The binder covers an acidic surface dotted with aromatic side chains, formed by helices, strand residues and loops of a nucleotidyltransferase domain-containing protein from Desulfonatronum. It is a 75-residue minibinder that meets this surface with its third and fourth helices. All structures and effects described here come from computation, not experiment.

Target sequence: MERESDGCRLKLLKPEVVRIVDEYTRILRKNNIPVFSLYLFGSHAKGAALGQSDIDLAVFWDQDEIDGYDEDVRLIQLTRSMDACIEPHSFSRRDFEHPDPFVQEIIATGARLA

Starting binder: MVEEIKEALRELIPDREYREEAERILEEAVRNGESVLDALRRIQWMYALAGDADGRRSYFGVRVLYGIVRKELRQ

Predicted starting complex, target first:
Amino acid sequence: MERESDGCRLKLLKPEVVRIVDEYTRILRKNNIPVFSLYLFGSHAKGAALGQSDIDLAVFWDQDEIDGYDEDVRLIQLTRSMDACIEPHSFSRRDFEHPDPFVQEIIATGARLA
Amino acid sequence: MVEEIKEALRELIPDREYREEAERILEEAVRNGESVLDALRRIQWMYALAGDADGRRSYFGVRVLYGIVRKELRQ
């Protein structure tokens, strides 16, 4: 249940996780966050989540480079209205186009949501 | 600035061997006239293959430090 080439990757997501991510995505759009791409990764993407695990999101900003810190602060502030443990992590478009091994794993095994 | 970055790395990197390697990477970059930001990217890369929770936390911790330093250098 952990590989992108496995045709069951999208089927591994629990309905409540999908709903939570859809809501967060709407909040990002409402707040004009320039998202190039959005990936779910970690235990929820692999179907191995235990209990109330954080929902790990890789947010690829539609900018060649970002500072990262200010972007993460902005994304975390936007989780405050939600009754869910979302943990957003900011990446640039350059990080997507020239990924290190950590980002490569996210792209290969995560669930692309946008 | 370099000494403050070293102090932050010591807090972000719990494993002694990795901490010593991170300091070597930073010191070499300074010696060679390389960007401190490039050094932090190499240190982050050191954790890019770590599969455990501590390595993941260090990976993102170093990314946050990179952002703080980059913001300071723009000022």

Every change is made in the binder, and each variant is compared with the reference, meaning the best design so far.

## L49I and Y66L

Binder Leu49 rests on target Pro101, while binder Tyr66 only grazes target Asp67. Are L49I and Y66L likely to strengthen binding?

Yes, likely, and the variant becomes the reference. Ile49 keeps the proline contact, and Leu66 has no lasting partner. Binder Arg70 trades its salt bridge to target Glu65 for a hydrogen bond to the Asp67 backbone, while binder Ala48 loses contact with target Asp100 and its backbone hydrogen bond to Phe102. These mixed shifts do not clearly explain the gain.

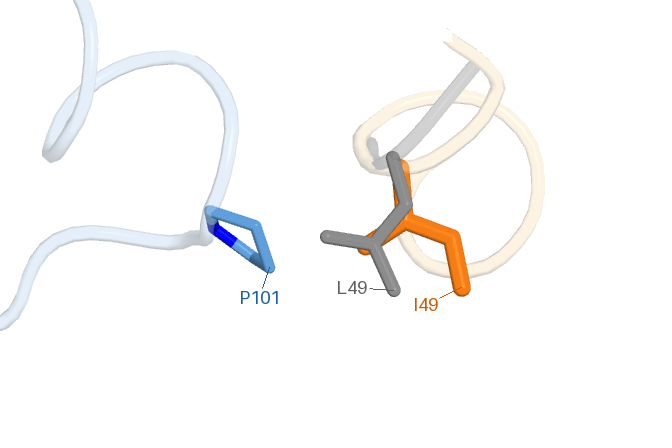
L49I beside target Pro101, with the old side chain gray, the new one orange and the target's residues blue. These views use one predicted model apiece and draw its polar contacts as dashes; the discussion ignores those that don't recur across predictions.

## A48V and R74Y

Binder Ala48 touches target Pro101, and binder Arg74 forms a salt bridge with target Asp67. Do A48V and R74Y leave predicted binding intact?

No, they severely impair it, and no reliable complex emerges. Branched valine may crowd the proline, and tyrosine cannot replace arginine's charge.

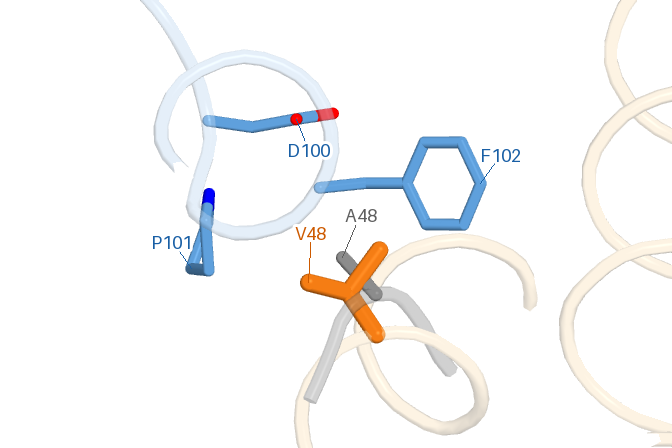
A48V laid onto the earlier design's pose, near target Asp100, Pro101 and Phe102.

## A48L, R56H and I68V

Binder Ala48 meets target Pro101, Arg56 pairs with target Asp56 and leans on Phe102, and Ile68 lies against target Tyr69. How does modelled binding shift with A48L, R56H and I68V?

It shifts far downward, leaving the binder's placement uncertain. Leucine may be too bulky, histidine is shorter than arginine and mostly uncharged, and valine offers the tyrosine less surface. Any of these could be responsible.

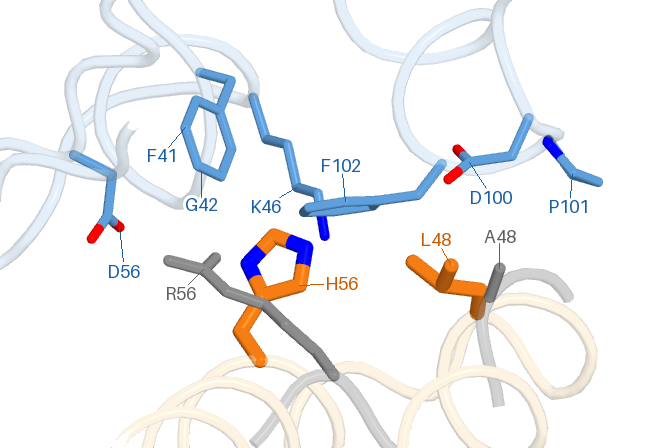
R56H and A48L with target residues including Asp56, Pro101 and Phe102.

## R56L, F60L and R74D

Binder Arg56 contacts target Asp56 and Phe102, Phe60 nestles among target Phe41, His89, Phe91 and Phe102, and Arg74 pairs with target Asp67. Following R56L, F60L and R74D, how does the binder compare with the reference?

It is predicted to bind far worse, with no dependable arrangement. Both arginines' salt bridges become impossible, and the new aspartate probably repels Asp67. The effect of Leu60 cannot be separated out.

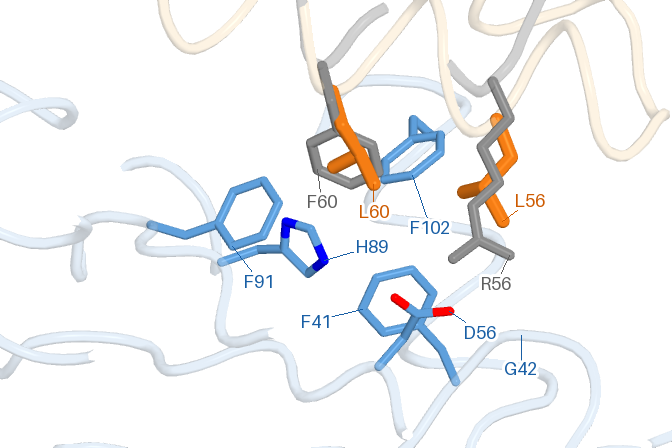
F60L and R56L with target residues including Phe41, Asp56, His89, Phe91 and Phe102.

## F60I

Suppose F60I alone replaces the binder ring lying among target Phe41, His89, Phe91 and Phe102. What happens to binding?

Predicted binding increases, making this the reference. Ile60 keeps Phe41, His89 and Phe102 but lets go of Phe91. Binder Lys71 gains contact with target Tyr69 as Val64 loses it, and binder Arg56 loses its salt bridge to target Asp56. The compact, branched side chain may sit more comfortably among the rings, which evidently need no aromatic partner here.

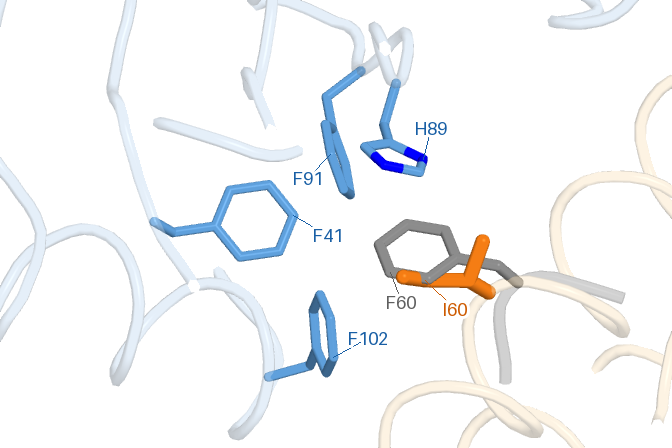
F60I among target Phe41, His89, Phe91 and Phe102.

## Y47L, I68L and R70K

Binder Tyr47 has no persistent target contact, Ile68 touches target Tyr69, and Arg70 now simply rests on target Asp67. Are Y47L, I68L and R70K likely to strengthen binding?

Yes, likely, and all three are carried forward. Leu47 remains uninvolved, Leu68 holds Tyr69, and Lys70 lies against Asp67 while hydrogen bonding to the target's Ile66 backbone. Binder Ala48 gains target Phe102, and Val64 regains Tyr69 as Lys71 leaves it. A closer overall fit is plausible, though no single change can claim it.

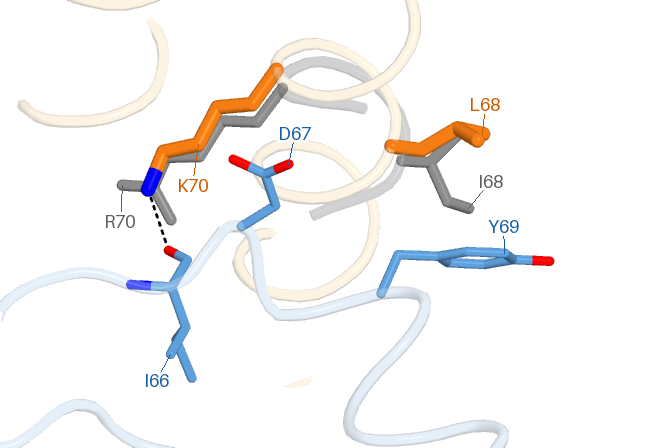
R70K and I68L beside target Ile66, Asp67 and Tyr69.

## I49F and R56Y

Binder Ile49 now only brushes target Pro101, and Arg56 leans on target Phe102. Do I49F and R56Y leave predicted binding intact?

No, they impair it, so the reference stands. Phe49 packs against the proline and Tyr56 against Phe102, so the contacts do not explain the decline. Removing a positive charge near an acidic surface may contribute.

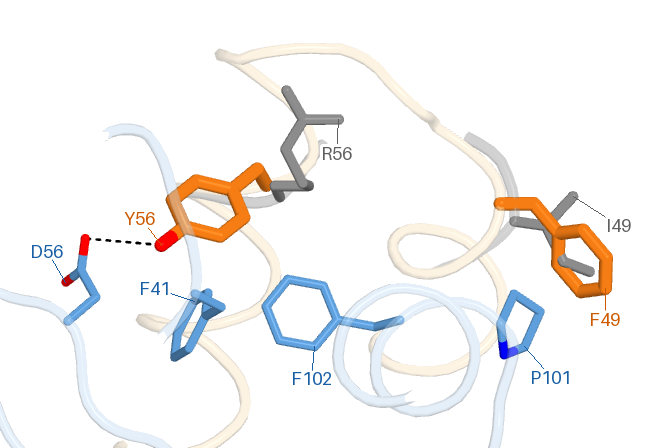
R56Y and I49F with target Phe41, Asp56, Pro101 and Phe102.

## V30I and W45Y

Binder Val30, in the second helix, makes no regular target contact, while Trp45 covers target Asp100 and Pro101. How does modelled binding shift with V30I and W45Y?

It shifts upward, giving a new reference. Tyr45 covers the same residues, and Ile30 stays out of the interface. The contacts reveal no cause, but the smaller ring might suit the proline, or isoleucine might improve the binder's own packing.

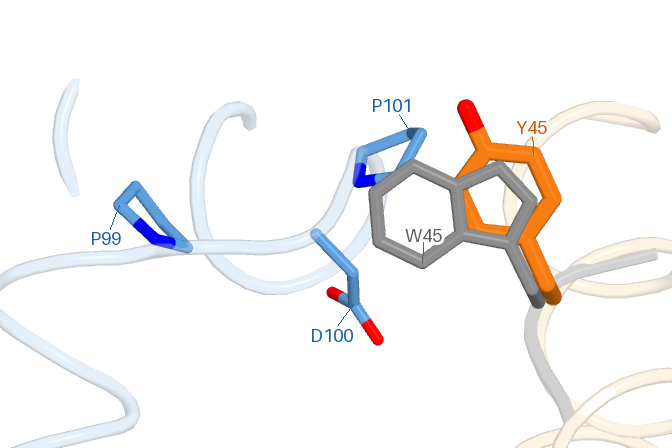
W45Y beside target Pro99, Asp100 and Pro101.

## R56K and Y59F

Binder Arg56 touches target Phe102. Tyr59 packs against target Phe102 and Asp100 and hydrogen bonds to the latter. Following R56K and Y59F, how does the binder compare with the reference?

It is predicted to bind far worse, and its position becomes unclear. Both changes look conservative, but phenylalanine lacks the hydroxyl for that hydrogen bond, and lysine lacks arginine's flat end for lying against a ring. Either loss could matter.

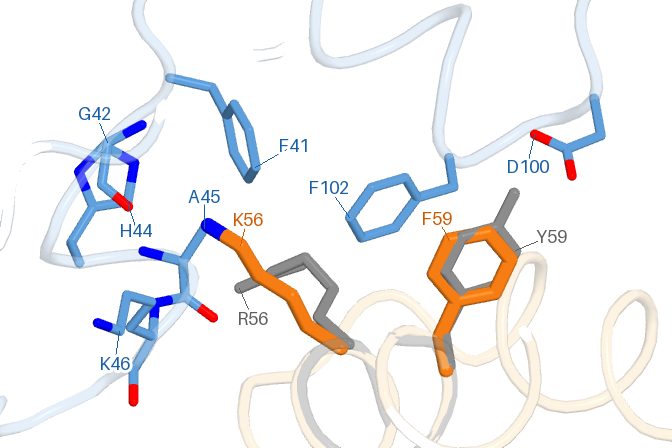
Y59F and R56K laid onto the earlier design's pose, with target residues including Phe41, Asp100 and Phe102.

## L68H and K70E

Binder Leu68 contacts target Tyr69, while Lys70 engages the target's Ile66 backbone and Asp67. What happens to binding on introducing L68H and K70E?

Predicted binding drops steeply, and no convincing complex forms. Glutamate puts negative charge beside Asp67 and cannot donate lysine's hydrogen bond. Histidine may also be too polar where isoleucine and leucine both fit.

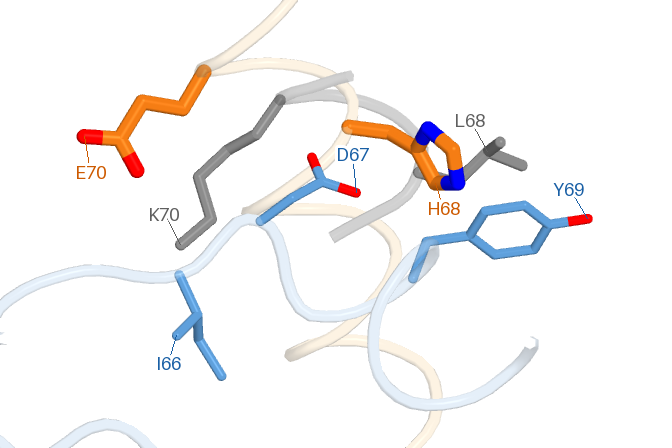
K70E and L68H near target Ile66, Asp67 and Tyr69.

## R63Q

Binder Arg63 hydrogen bonds to the target's Ser90 backbone, lies along Phe91 and forms a salt bridge with Asp95. Is R63Q likely to strengthen binding?

No, it probably weakens it greatly, since this change alone leaves the binder without a trustworthy placement. Glutamine can donate hydrogen bonds, but it is shorter and neutral, so it presumably cannot both reach the strand and hold Asp95.

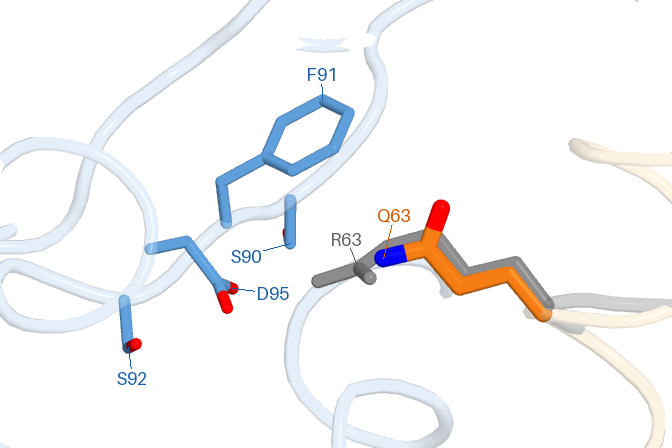
R63Q laid onto the earlier design's pose, near target Ser90, Phe91, Ser92 and Asp95.

## V64R and K71N

Binder Val64 touches target Tyr69, and Lys71 lies against target Asp70 in a salt bridge. Do V64R and K71N leave predicted binding intact?

No, they badly impair it, and the modelled complex is unreliable. Asparagine gives up the charge pairing, while arginine may be too long and polar for valine's place beside the ring.

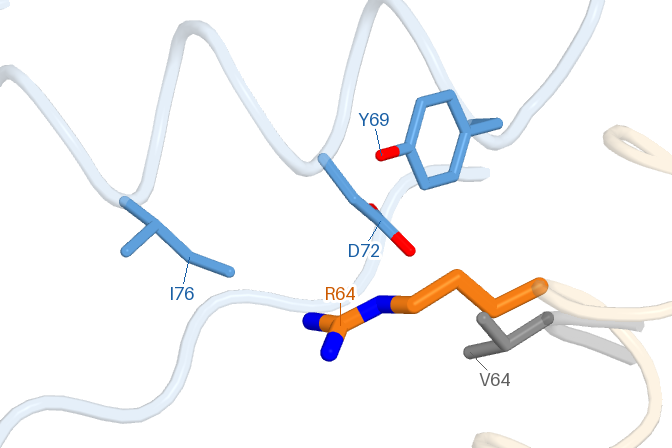
V64R near target Tyr69, Asp72 and Ile76.

## Y59L and I60L

Binder Tyr59 holds target Asp100 and Phe102, and Ile60 now touches target His89 and Phe102. How does modelled binding shift with Y59L and I60L?

It shifts sharply downward, with no clear docking position. Leu59 offers neither ring nor hydroxyl, a plausible cause. Leu60 may also fit poorly, but it again appears alongside another suspect.

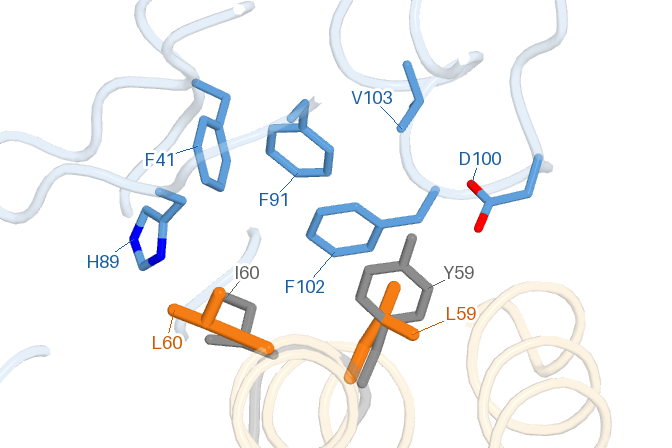
Y59L and I60L laid onto the earlier design's pose, with target residues including His89, Asp100 and Phe102.

## R57K, R63G and G67K

Binder Arg57 has no stable target partner, Arg63 engages target Ser90, Phe91 and Asp95, and Gly67 skims target Asp67 and Tyr69. Following R57K, R63G and G67K, how does the binder compare with the reference?

It is predicted to bind far worse, with its placement unresolved. Losing Arg63 could suffice, as R63Q suggests. Glycine may also loosen the helix, and Lys67 may crowd the target.

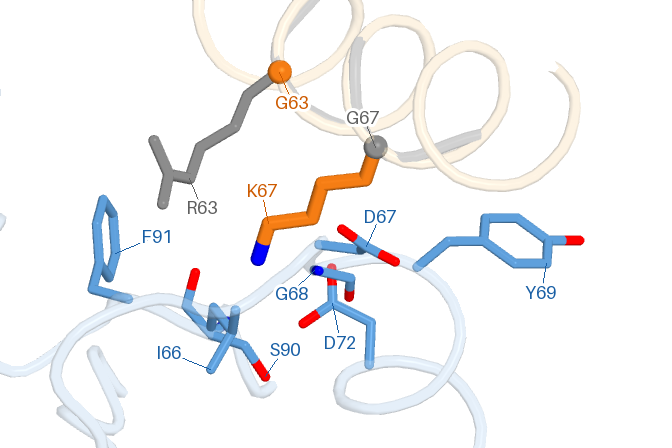
G67K and R63G laid onto the earlier design's pose, with target residues including Asp67, Tyr69, Ser90 and Phe91.

## Y45S and G67I

Binder Tyr45 covers target Asp100 and Pro101, and Gly67 lightly meets target Asp67 and Tyr69. What happens to binding with Y45S and G67I?

Predicted binding decreases greatly, and no credible complex remains. Serine probably leaves the proline uncovered, while isoleucine adds bulk where glycine may allow the helix a close approach.

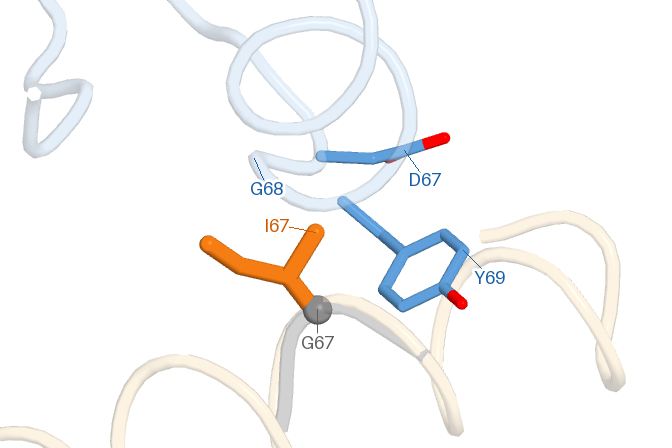
G67I laid onto the earlier design's pose, beside target Asp67, Gly68 and Tyr69.

## Y59R and R74K

Binder Tyr59 contacts target Asp100 and Phe102, and Arg74 pairs with target Asp67. Are Y59R and R74K likely to strengthen binding?

No, they probably weaken it severely, leaving the docking in doubt. Arginine could in principle pair with Asp100, but may not reproduce tyrosine's rigid fit. Lys74 keeps its charge yet has less reach.

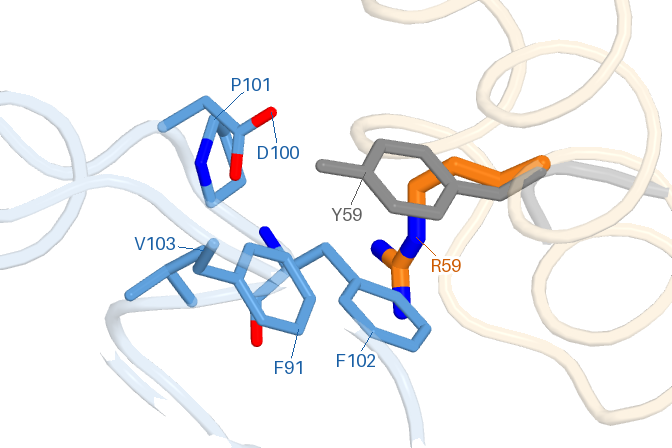
Y59R laid onto the earlier design's pose, with target residues including Asp100, Pro101 and Phe102.

## A48Y

Binder Ala48 sits against target Pro101 and Phe102. Does A48Y leave predicted binding intact?

No, it impairs it drastically, and the binder finds no definite seat. There is probably room for little more than a methyl group, consistent with the valine and leucine variants.

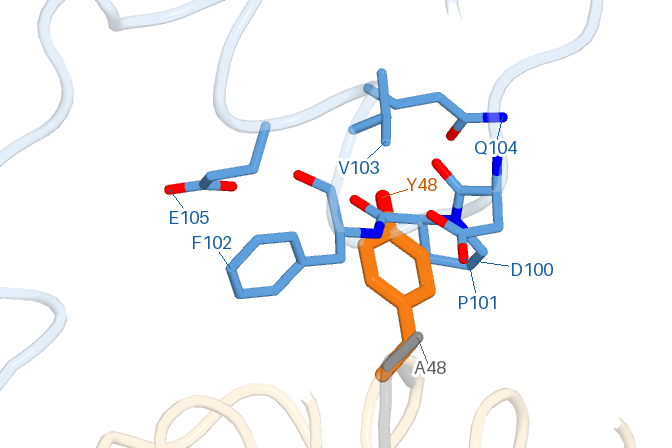
A48Y laid onto the earlier design's pose, with target residues including Asp100, Pro101 and Phe102.

## The resulting design

The best design carries V30I, W45Y, Y47L, L49I, F60I, Y66L, I68L and R70K. It is predicted to bind far better than the starting binder, through a confidently modelled interface.

Final binder: MVEEIKEALRELIPDREYREEAERILEEAIRNGESVLDALRRIQYMLAIAGDADGRRSYIGVRVLLGLVKKELRQ

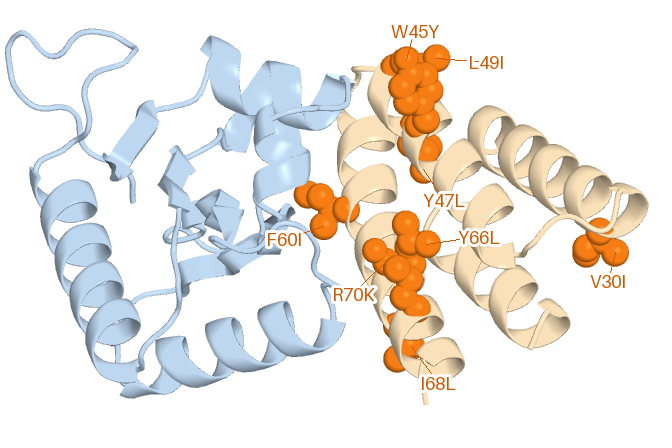
The whole final complex, with the target pale blue, the binder pale orange and side chains that differ from the start as orange spheres.

## What the target wants

Around target Asp100, Pro101 and Phe102, the predictions favor an aromatic ring at binder position 45, a small alanine at 48, arginine at 56, and tyrosine at 59 for both packing and hydrogen bonding. Against the target's strand, they favor isoleucine over phenylalanine at binder position 60, and arginine at 63 to link Ser90, Phe91 and Asp95.

Target Tyr69 suits aliphatic side chains at binder positions 64 and 68, with glycine nearby at 67. The acidic edge at target Asp67 and Asp70 suits the binder's positively charged Lys70, Lys71 and Arg74.

The predictions argue against enlarging binder positions 48 or 67, replacing Tyr59 or Arg63, and putting acidic residues opposite the target's aspartates. The evidence is clearest at positions 48, 60 and 63, where single changes isolate the effect. The other preferences are inferred from changes made together.